Mutating an antibody against a biotin carboxyl carrier protein

A methionine, right beside the lysine that carries biotin in this protein family, marks one end of our site. From it a strand runs toward a second lysine, with acidic loops nearby. The target is the biotin carboxyl carrier protein subunit of acetyl-CoA carboxylase from Bacteroidota, and the binder is an antibody Fv.

The target: MDQLIKAMGYADKKIQAFKELKAPMPGLILEIQVSEGQDIEEGDTLLILEAMKMENVIKAPGSGKVKRILLEKGAKVDKNEVIIEMA

The starting antibody: VH: EVKLVESGGGLVKPGGSLKLSCAASGFTLSDYKMSWVRQTADKRLEWVASIFTSGSEYYSGSVKGRFTISRDIARNILYLQMSSLRSEDTAMYYCARTEGRPSDLGYWGQGTLVTVSA VL: DVVVTQTPLSLPVSLGDQASISCRSSQSLLDYFGTNDLEWYLQKPGQSPKLLIYKASDRYSGVPDRFSGSGSGTDFTLKISRVEAEDLGVYYCFQDMHLPFTFGGGTKLEIK

Predicted starting complex, target first:
Amino acid sequence: MDQLIKAMGYADKKIQAFKELKAPMPGLILEIQVSEGQDIEEGDTLLILEAMKMENVIKAPGSGKVKRILLEKGAKVDKNEVIIEMA
Amino acid sequence: EVKLVESGGGLVKPGGSLKLSCAASGFTLSDYKMSWVRQTADKRLEWVASIFTSGSEYYSGSVKGRFTISRDIARNILYLQMSSLRSEDTAMYYCARTEGRPSDLGYWGQGTLVTVSA
Amino acid sequence: DVVVTQTPLSLPVSLGDQASISCRSSQSLLDYFGTNDLEWYLQKPGQSPKLLIYKASDRYSGVPDRFSGSGSGTDFTLKISRVEAEDLGVYYCFQDMHLPFTFGGGTKLEIK
Repeated sequence: MDQLIKAMGYADKKIQAFKELKAPMPGLILEIQVSEGQDIEEGDTLLILEAMKMENVIKAPGSGKVKRILLEKGAKVDKNEVIIEMA
Repeated sequence: EVKLVESGGGLVKPGGSLKLSCAASGFTLSDYKMSWVRQTADKRLEWVASIFTSGSEYYSGSVKGRFTISRDIARNILYLQMSSLRSEDTAMYYCARTEGRPSDLGYWGQGTLVTVSA
Repeated sequence: DVVVTQTPLSLPVSLGDQASISCRSSQSLLDYFGTNDLEWYLQKPGQSPKLLIYKASDRYSGVPDRFSGSGSGTDFTLKISRVEAEDLGVYYCFQDMHLPFTFGGGTKLEIK
């Protein structure tokens, strides 16, 4: 029950404006798969992050347009560092 | 209408090379992550390789160093160059478009058969 | 590599039965946004695989509501409430959260 409610809460979050992508953990940006000005939809790959010895595919939680990409391939990131801003 | 048509399969001896093609229509190839997935005779599915919209290439461990995924954007064709082929590479090879709308591997071709046999 | 394990490998049924297929992942498939990156595919004899379920529980367009997906994290289930002849074939789960991407070993749904 709690996981279902949590998943539903994340669904509500996807409906609202997606303003920023923040790094969920410290890691290394291996690739950024989108460009400034690009229209994206839920599930689109935004970037690949190497963390905890794994390559993690980071996907869009909703739709929007990429405003700015603040970091590049090869950048080290800390938890909560903003990587991508949305318009 | 999204359509994917694989070609280039055939019989090849171990150590040989083969280049598979996937002709795409109904969408621009470079706008989507594209993948090769193979199916062996025992019906197991194995992800082989993907080329992301950025052009970045990723491979399964079983083919890394021997296979190369690439694309010709002008002709809207996805390729898989296979080298140092082994009997274990015998499979039906599918081209698939991944997507974000609504999910991954939503569109598949019909496959092309590769047989590696002495 | 993330290992995805399906059970059972073969599932004989009578038409109209409920069927249940399990998929377990060696790593969590729950992403940062609370979405499970797990899909289910059906391959009917002589055809390419077709997408049934994405995000663990969302039905792809045109998929009948007798198919339902559930689970989160590492444990996932596909259920078919009343098996029809067109549902026969091999079912696969697939994870695309962690590279390299990996499929389950497949579950053959067949008539007793």

Every structure and every verdict on binding here comes from computation, with no experiment behind it. Antibody residues carry H: or L: for heavy or light chain, target residues have no prefix, and numbering is sequential along each chain. Each variant is built on the running best and compared with it.

We begin in CDR-L3 with L:p.Leu99Phe and L:p.Phe101Trp. The leucine rests against Ile48, Glu55 and Val57 and makes a backbone-to-backbone hydrogen bond with Glu55, while the phenylalanine touches Val57. The pair is predicted to be harmful, and no reliable pose emerges. Two larger side chains may crowd Val57, though we cannot blame either alone.

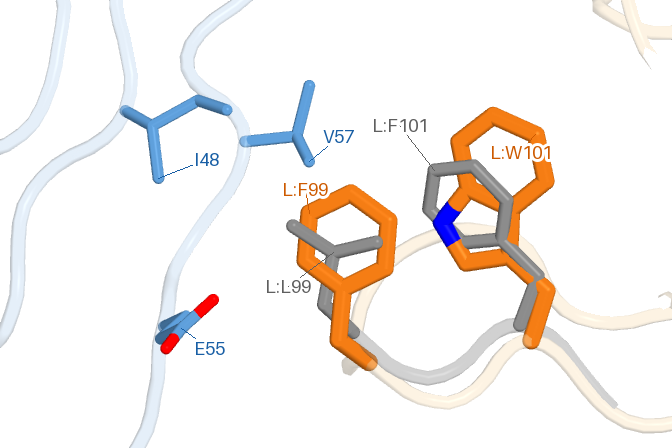
L:p.Leu99Phe and L:p.Phe101Trp are laid onto the earlier pose near Ile48, Glu55 and Val57, with old side chains gray, new ones orange and target residues blue. Here and below, any dashes link polar atoms that lie close in one sampled model; the text goes by what most predictions agree on, which may be fewer bonds.

In CDR-H2, H:p.Tyr58Ile replaces a ring that lies against Ile48. This is predicted to be very harmful. The model cannot place the antibody with confidence; perhaps a short, branched side chain lacks the ring's reach.

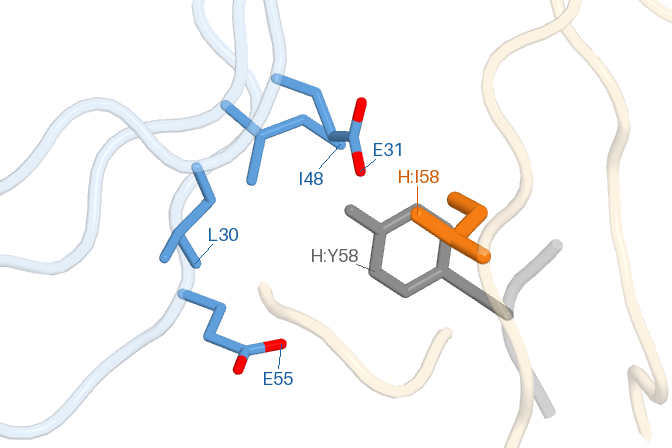
H:p.Tyr58Ile is shown with Leu30, Glu31, Ile48 and Glu55.

Next, L:p.Lys55Tyr changes a CDR-L2 lysine that forms a salt bridge with Glu42 but also sits near the like-charged Lys14. The prediction is that it is harmful, and the pose becomes uncertain. The salt bridge is presumably worth more than the repulsion costs.

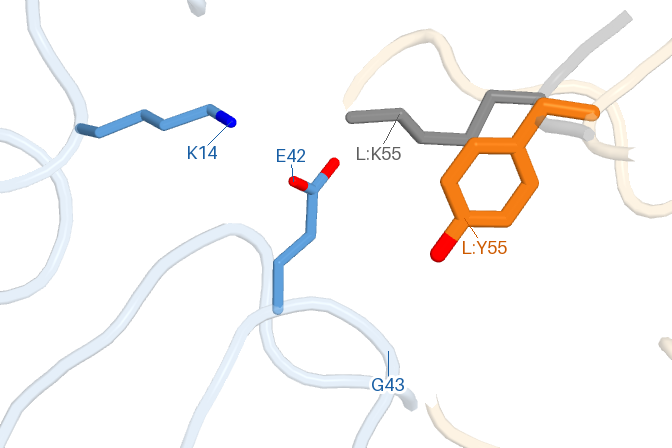
L:p.Lys55Tyr is shown with Lys14, Glu42 and Gly43.

Now we combine H:p.Phe52Tyr with L:p.Asp96Trp. The CDR-H2 phenylalanine contacts Gln33, Thr45 and Ile48, and the CDR-L3 aspartate pairs with Lys59. Together they are predicted to be harmful, with no dependable pose. Losing the charge opposite Lys59 is a plausible cause, but the added hydroxyl could contribute.

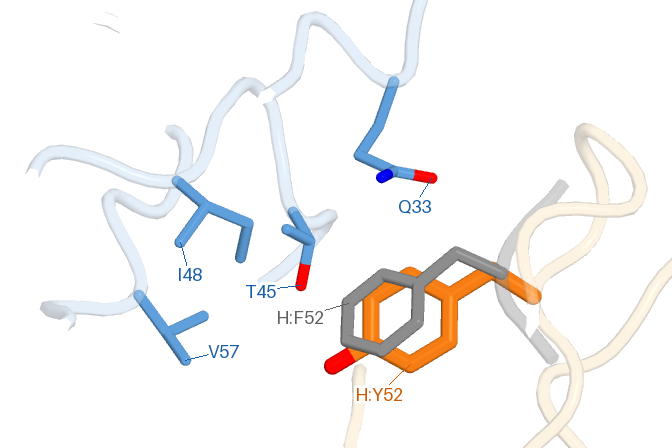
H:p.Phe52Tyr is shown with Gln33, Thr45, Ile48 and Val57.

With L:p.Leu99Pro we return to the leucine whose backbone bonds to Glu55. The mutation is predicted to be very harmful, leaving no trustworthy pose. Proline has no amide hydrogen and restricts the backbone, so it probably disrupts the pairing with the target's strand.

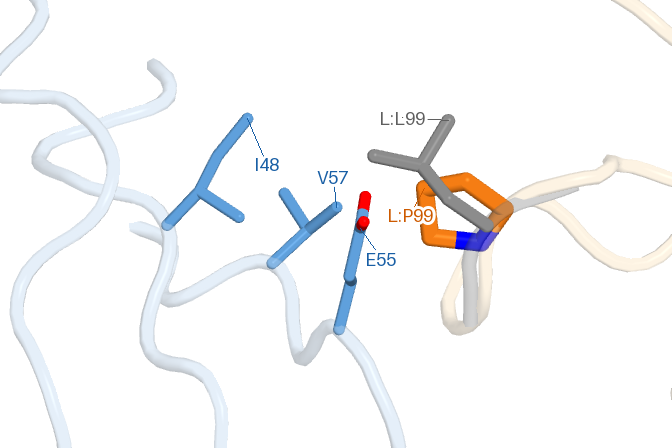
L:p.Leu99Pro is laid onto the earlier pose beside Ile48, Glu55 and Val57.

L:p.Leu99Thr puts a small polar residue in that same place against Ile48, Glu55 and Val57. It is predicted to be harmful, and again the placement is unsure. Threonine keeps an ordinary backbone, which suggests that leucine's hydrophobic side chain matters too.

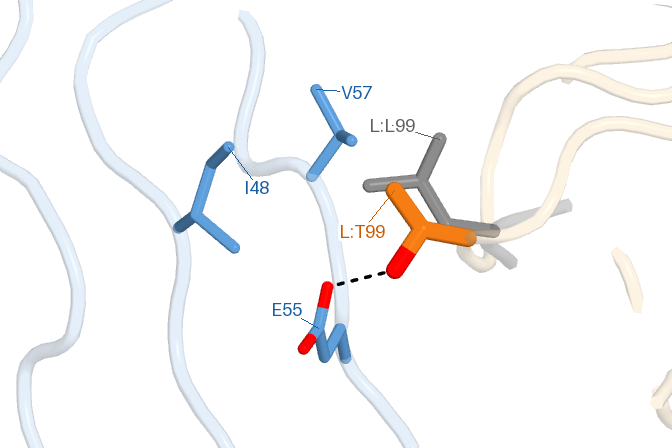
L:p.Leu99Thr is shown with Ile48, Glu55 and Val57.

Consider H:p.Ser54Glu together with L:p.Tyr32Met. The CDR-H2 serine hydrogen bonds to Gln33, including through backbone, and the CDR-L1 tyrosine touches Pro24. This variant is predicted to be helpful and becomes the running best. H:Glu54 packs against Gln33 and hydrogen bonds to it, despite the nearby negative charge of Glu31, and H:Ser56 switches its hydrogen bond from Glu31 to Gln33. L:Met32 reaches Leu21 as well as Pro24. A flexible, nonpolar chain may suit that patch, but this comparison cannot divide the credit.

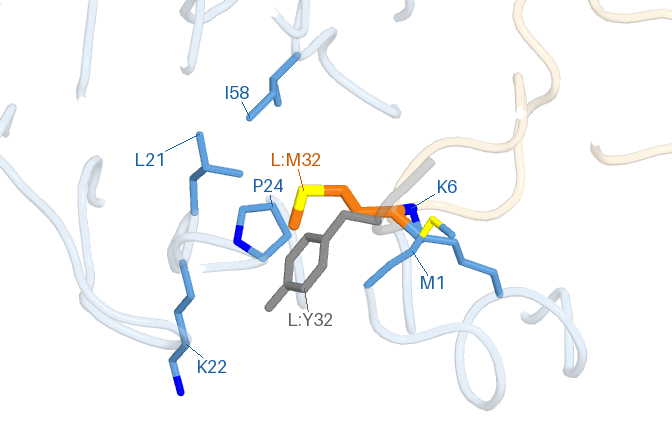
L:p.Tyr32Met is shown with target residues including Leu21, Lys22, Pro24 and Ile58.

On that background come H:p.Tyr58Ile and L:p.Met32Ile, changing the ring on Ile48 and the methionine on Leu21 and Pro24. The combination is predicted to be very harmful and yields no convincing pose. The heavy-chain mutation already fared badly alone, so we learn little about isoleucine in CDR-L1.

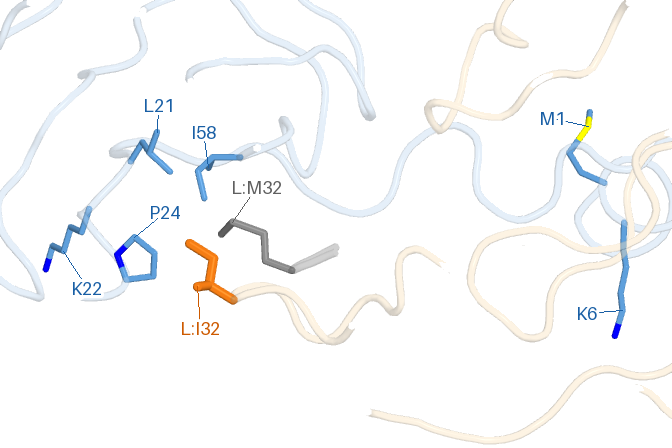
L:p.Met32Ile is shown with target residues including Leu21, Lys22, Pro24 and Ile58.

H:p.Phe52Leu and L:p.Phe101Leu exchange two rings for leucines, one at Gln33, Thr45 and Ile48, the other at Val57. The predicted effect is very harmful, with the pose unresolved. Flat side chains may fit these places better, although either mutation could be responsible.

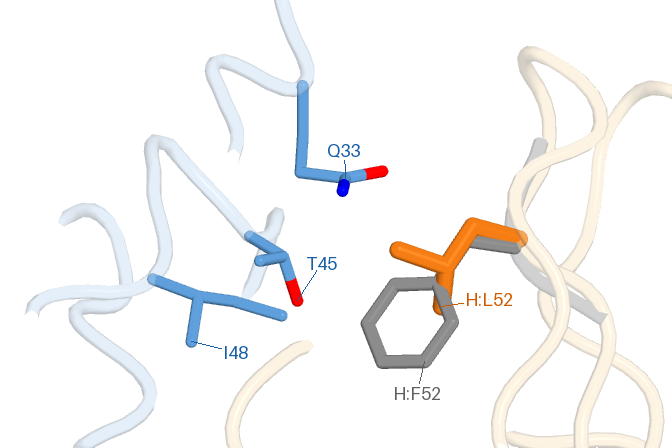
H:p.Phe52Leu is laid onto the earlier pose near Gln33, Thr45 and Ile48.

In CDR-L1, L:p.Gln27Lys alters a glutamine that leans on Met54, the methionine we opened with. It is predicted to be harmful. The lysine still touches Met54, so the contacts do not explain the loss.

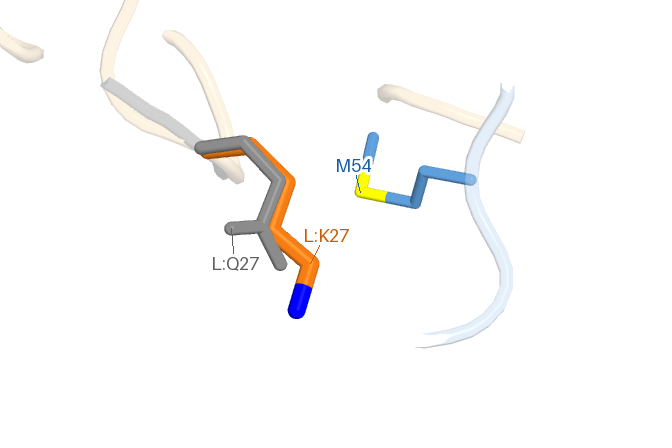
L:p.Gln27Lys is shown with Met54.

L:p.His98Tyr changes a CDR-L3 histidine that also contacts Met54 and hydrogen bonds to Asn56. The mutation is predicted to be helpful, and we carry it forward. Tyrosine gives up the hydrogen bond but packs against both residues. Elsewhere, H:Tyr58 gains a hydrogen bond to Gln33, and Lys59 gains a salt bridge with L:Asp37 and a backbone hydrogen bond with L:Asp96. The larger ring may seat the whole antibody more snugly along the strand.

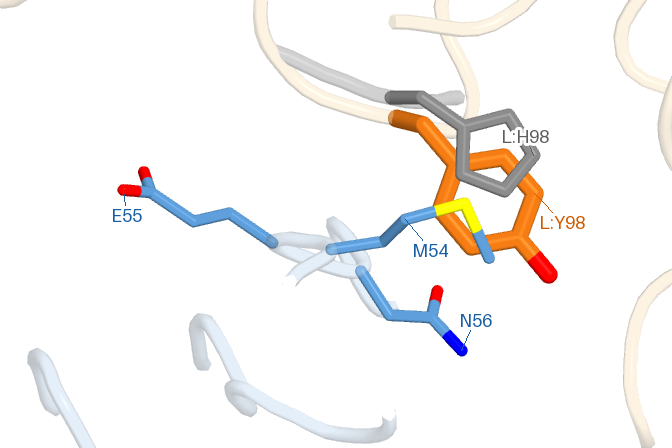
L:p.His98Tyr is shown with Met54, Glu55 and Asn56.

H:p.Tyr58Asn tests the tyrosine that now both bonds to Gln33 and lies against Ile48. This variant is predicted to be harmful. Asparagine only grazes those two residues, and H:Glu54 loses its hydrogen bond to Gln33. As with isoleucine, the replacement seems too short for the job.

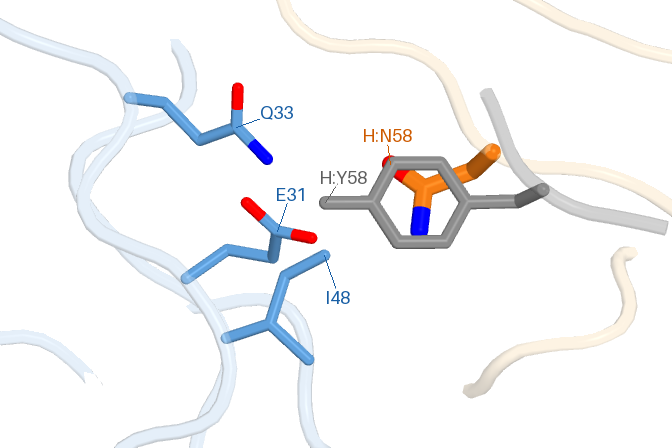
H:p.Tyr58Asn is shown with Glu31, Gln33 and Ile48.

L:p.Met97Phe changes a CDR-L3 residue whose backbone hydrogen bonds to the backbone of Val57. It is predicted to be very harmful. That bond survives, the ring adds packing on Val57, and L:Asp37 packs against Lys59. Yet the hydrogen bond from H:Tyr58 to Gln33 disappears, as does the backbone bond between L:Asp96 and Lys59. The extra bulk may shift the antibody, showing how a local gain can cost contacts elsewhere.

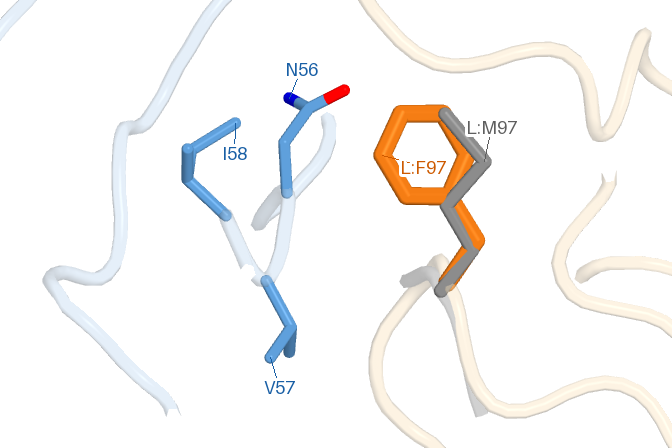
L:p.Met97Phe is shown with Asn56, Val57 and Ile58.

H:p.Phe52His replaces the ring that, in the running best, touches Gln33 and Thr45. Here the prediction is helpful, and the variant takes over as the running best. Histidine drops the Thr45 contact, but packs against Gln33 and hydrogen bonds to it, while H:Ser56 returns from Gln33 to Glu31. A compact polar ring probably suits the glutamine's amide by offering both a flat face and a bonding partner.

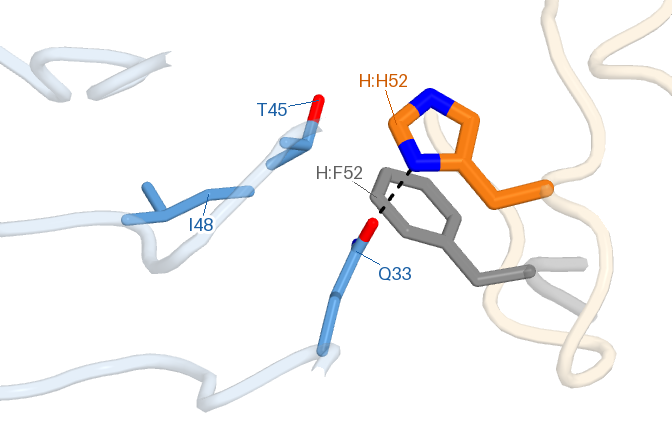
H:p.Phe52His is shown with Gln33, Thr45 and Ile48.

L:p.Met32Tyr restores the original residue where methionine now touches Leu21, Pro24 and Ile58. The reversal is predicted to be very harmful. Tyrosine reaches only Pro24, and H:Ser56 loses its bond to Glu31. This isolates one half of the earlier pair: methionine matters in this background, probably because it bends to cover the hydrophobic patch.

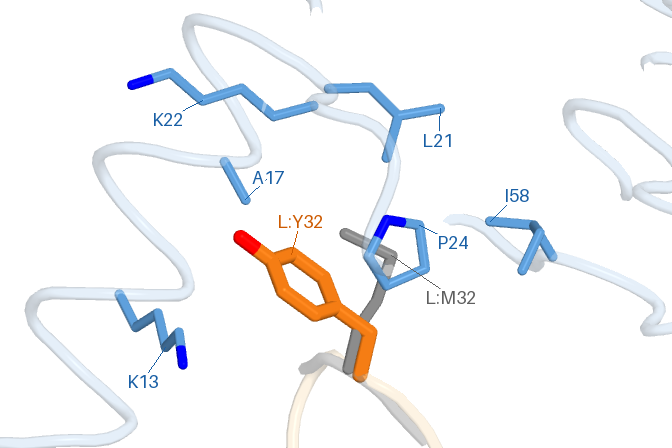
L:p.Met32Tyr is shown with target residues including Leu21, Pro24 and Ile58.

H:p.Glu54Arg reverses the charge of a residue that packs against Gln33 and bonds to it, close to Glu31. The swap is predicted to be harmful. Arginine merely brushes Gln33 and Ser35 and forms no salt bridge with Glu31, though L:Leu99 regains contact with Ile48. Holding Gln33 apparently counts for more than removing the repulsion.

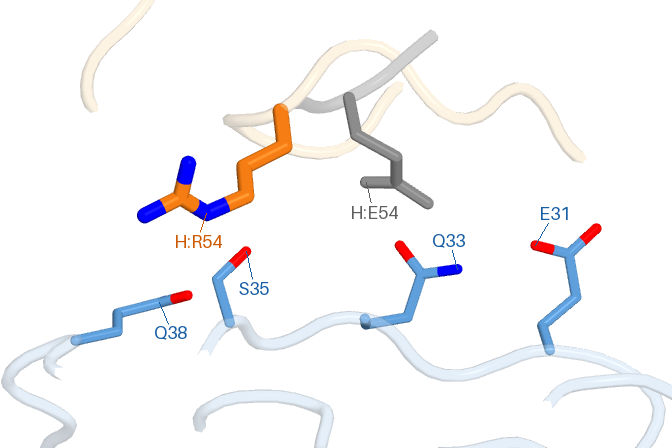
H:p.Glu54Arg is shown with Glu31, Gln33, Ser35 and Gln38.

In CDR-H3, H:p.Arg101Lys changes an arginine that packs against Glu41 and Asp44 and forms salt bridges with both. It is predicted to be very harmful. Lysine just touches Glu41, with neither salt bridge, and the hydrogen bonds from H:Glu54 to Gln33 and H:Ser56 to Glu31 also go. Arginine's broad guanidinium group can likely span two carboxylates where a single amine cannot.

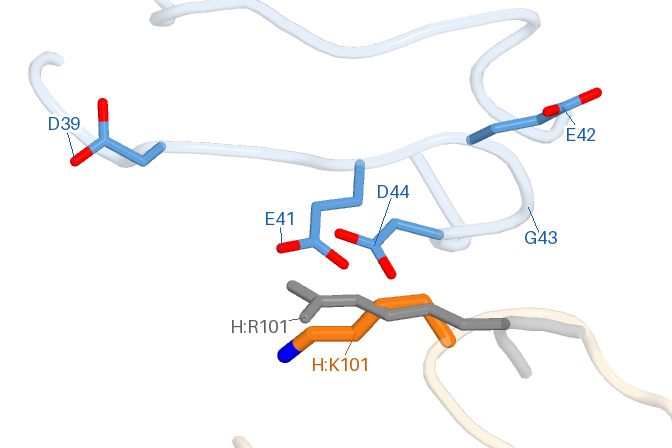
H:p.Arg101Lys is shown with the stretch from Asp39 to Asp44, including Glu41.

The best design overall carries H:p.Phe52His, H:p.Ser54Glu, L:p.Tyr32Met and L:p.His98Tyr. It is predicted to bind far better than the starting antibody, and its interface is modelled with confidence.

Its sequence: VH: EVKLVESGGGLVKPGGSLKLSCAASGFTLSDYKMSWVRQTADKRLEWVASIHTEGSEYYSGSVKGRFTISRDIARNILYLQMSSLRSEDTAMYYCARTEGRPSDLGYWGQGTLVTVSA VL: DVVVTQTPLSLPVSLGDQASISCRSSQSLLDMFGTNDLEWYLQKPGQSPKLLIYKASDRYSGVPDRFSGSGSGTDFTLKISRVEAEDLGVYYCFQDMYLPFTFGGGTKLEIK

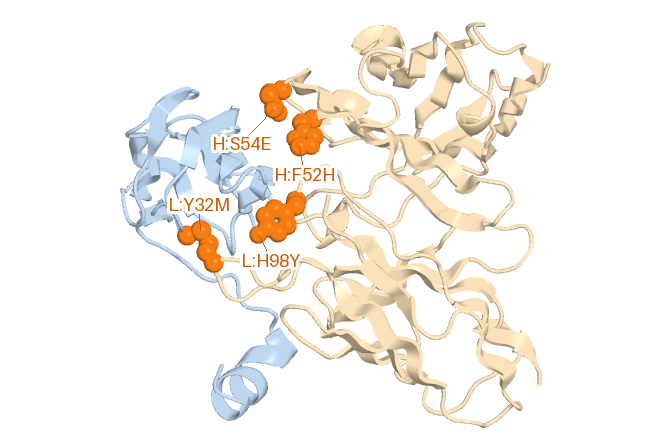
The final complex has the target in pale blue and the antibody in pale orange, with side chains that differ from the start as orange spheres.

So what does this target want? Along the strand from Met54 to Lys59, the predictions favor backbone pairing through L:Met97 and L:Leu99, with L:Tyr98 covering Met54 and Asn56. L:Gln27 stays on Met54, and L:Phe101 on Val57, though the latter was never changed alone. At Leu21, Pro24 and Ile58 they favor the flexible, hydrophobic L:Met32. Around Gln33 they favor side chains that both pack and hydrogen bond, H:His52 and H:Glu54, joined by H:Tyr58, which also reaches Ile48. The charged residues are best met by H:Arg101 at Glu41 and Asp44, L:Lys55 at Glu42, and L:Asp37 and L:Asp96 at Lys59.

The predictions argue against proline or threonine in place of L:Leu99, a bulky ring in place of L:Met97 or L:Met32, and shorter substitutes for H:Tyr58. They also discourage choosing by charge alone: neither arginine near Glu31 nor lysine facing Glu41 and Asp44 matches the residue it replaces.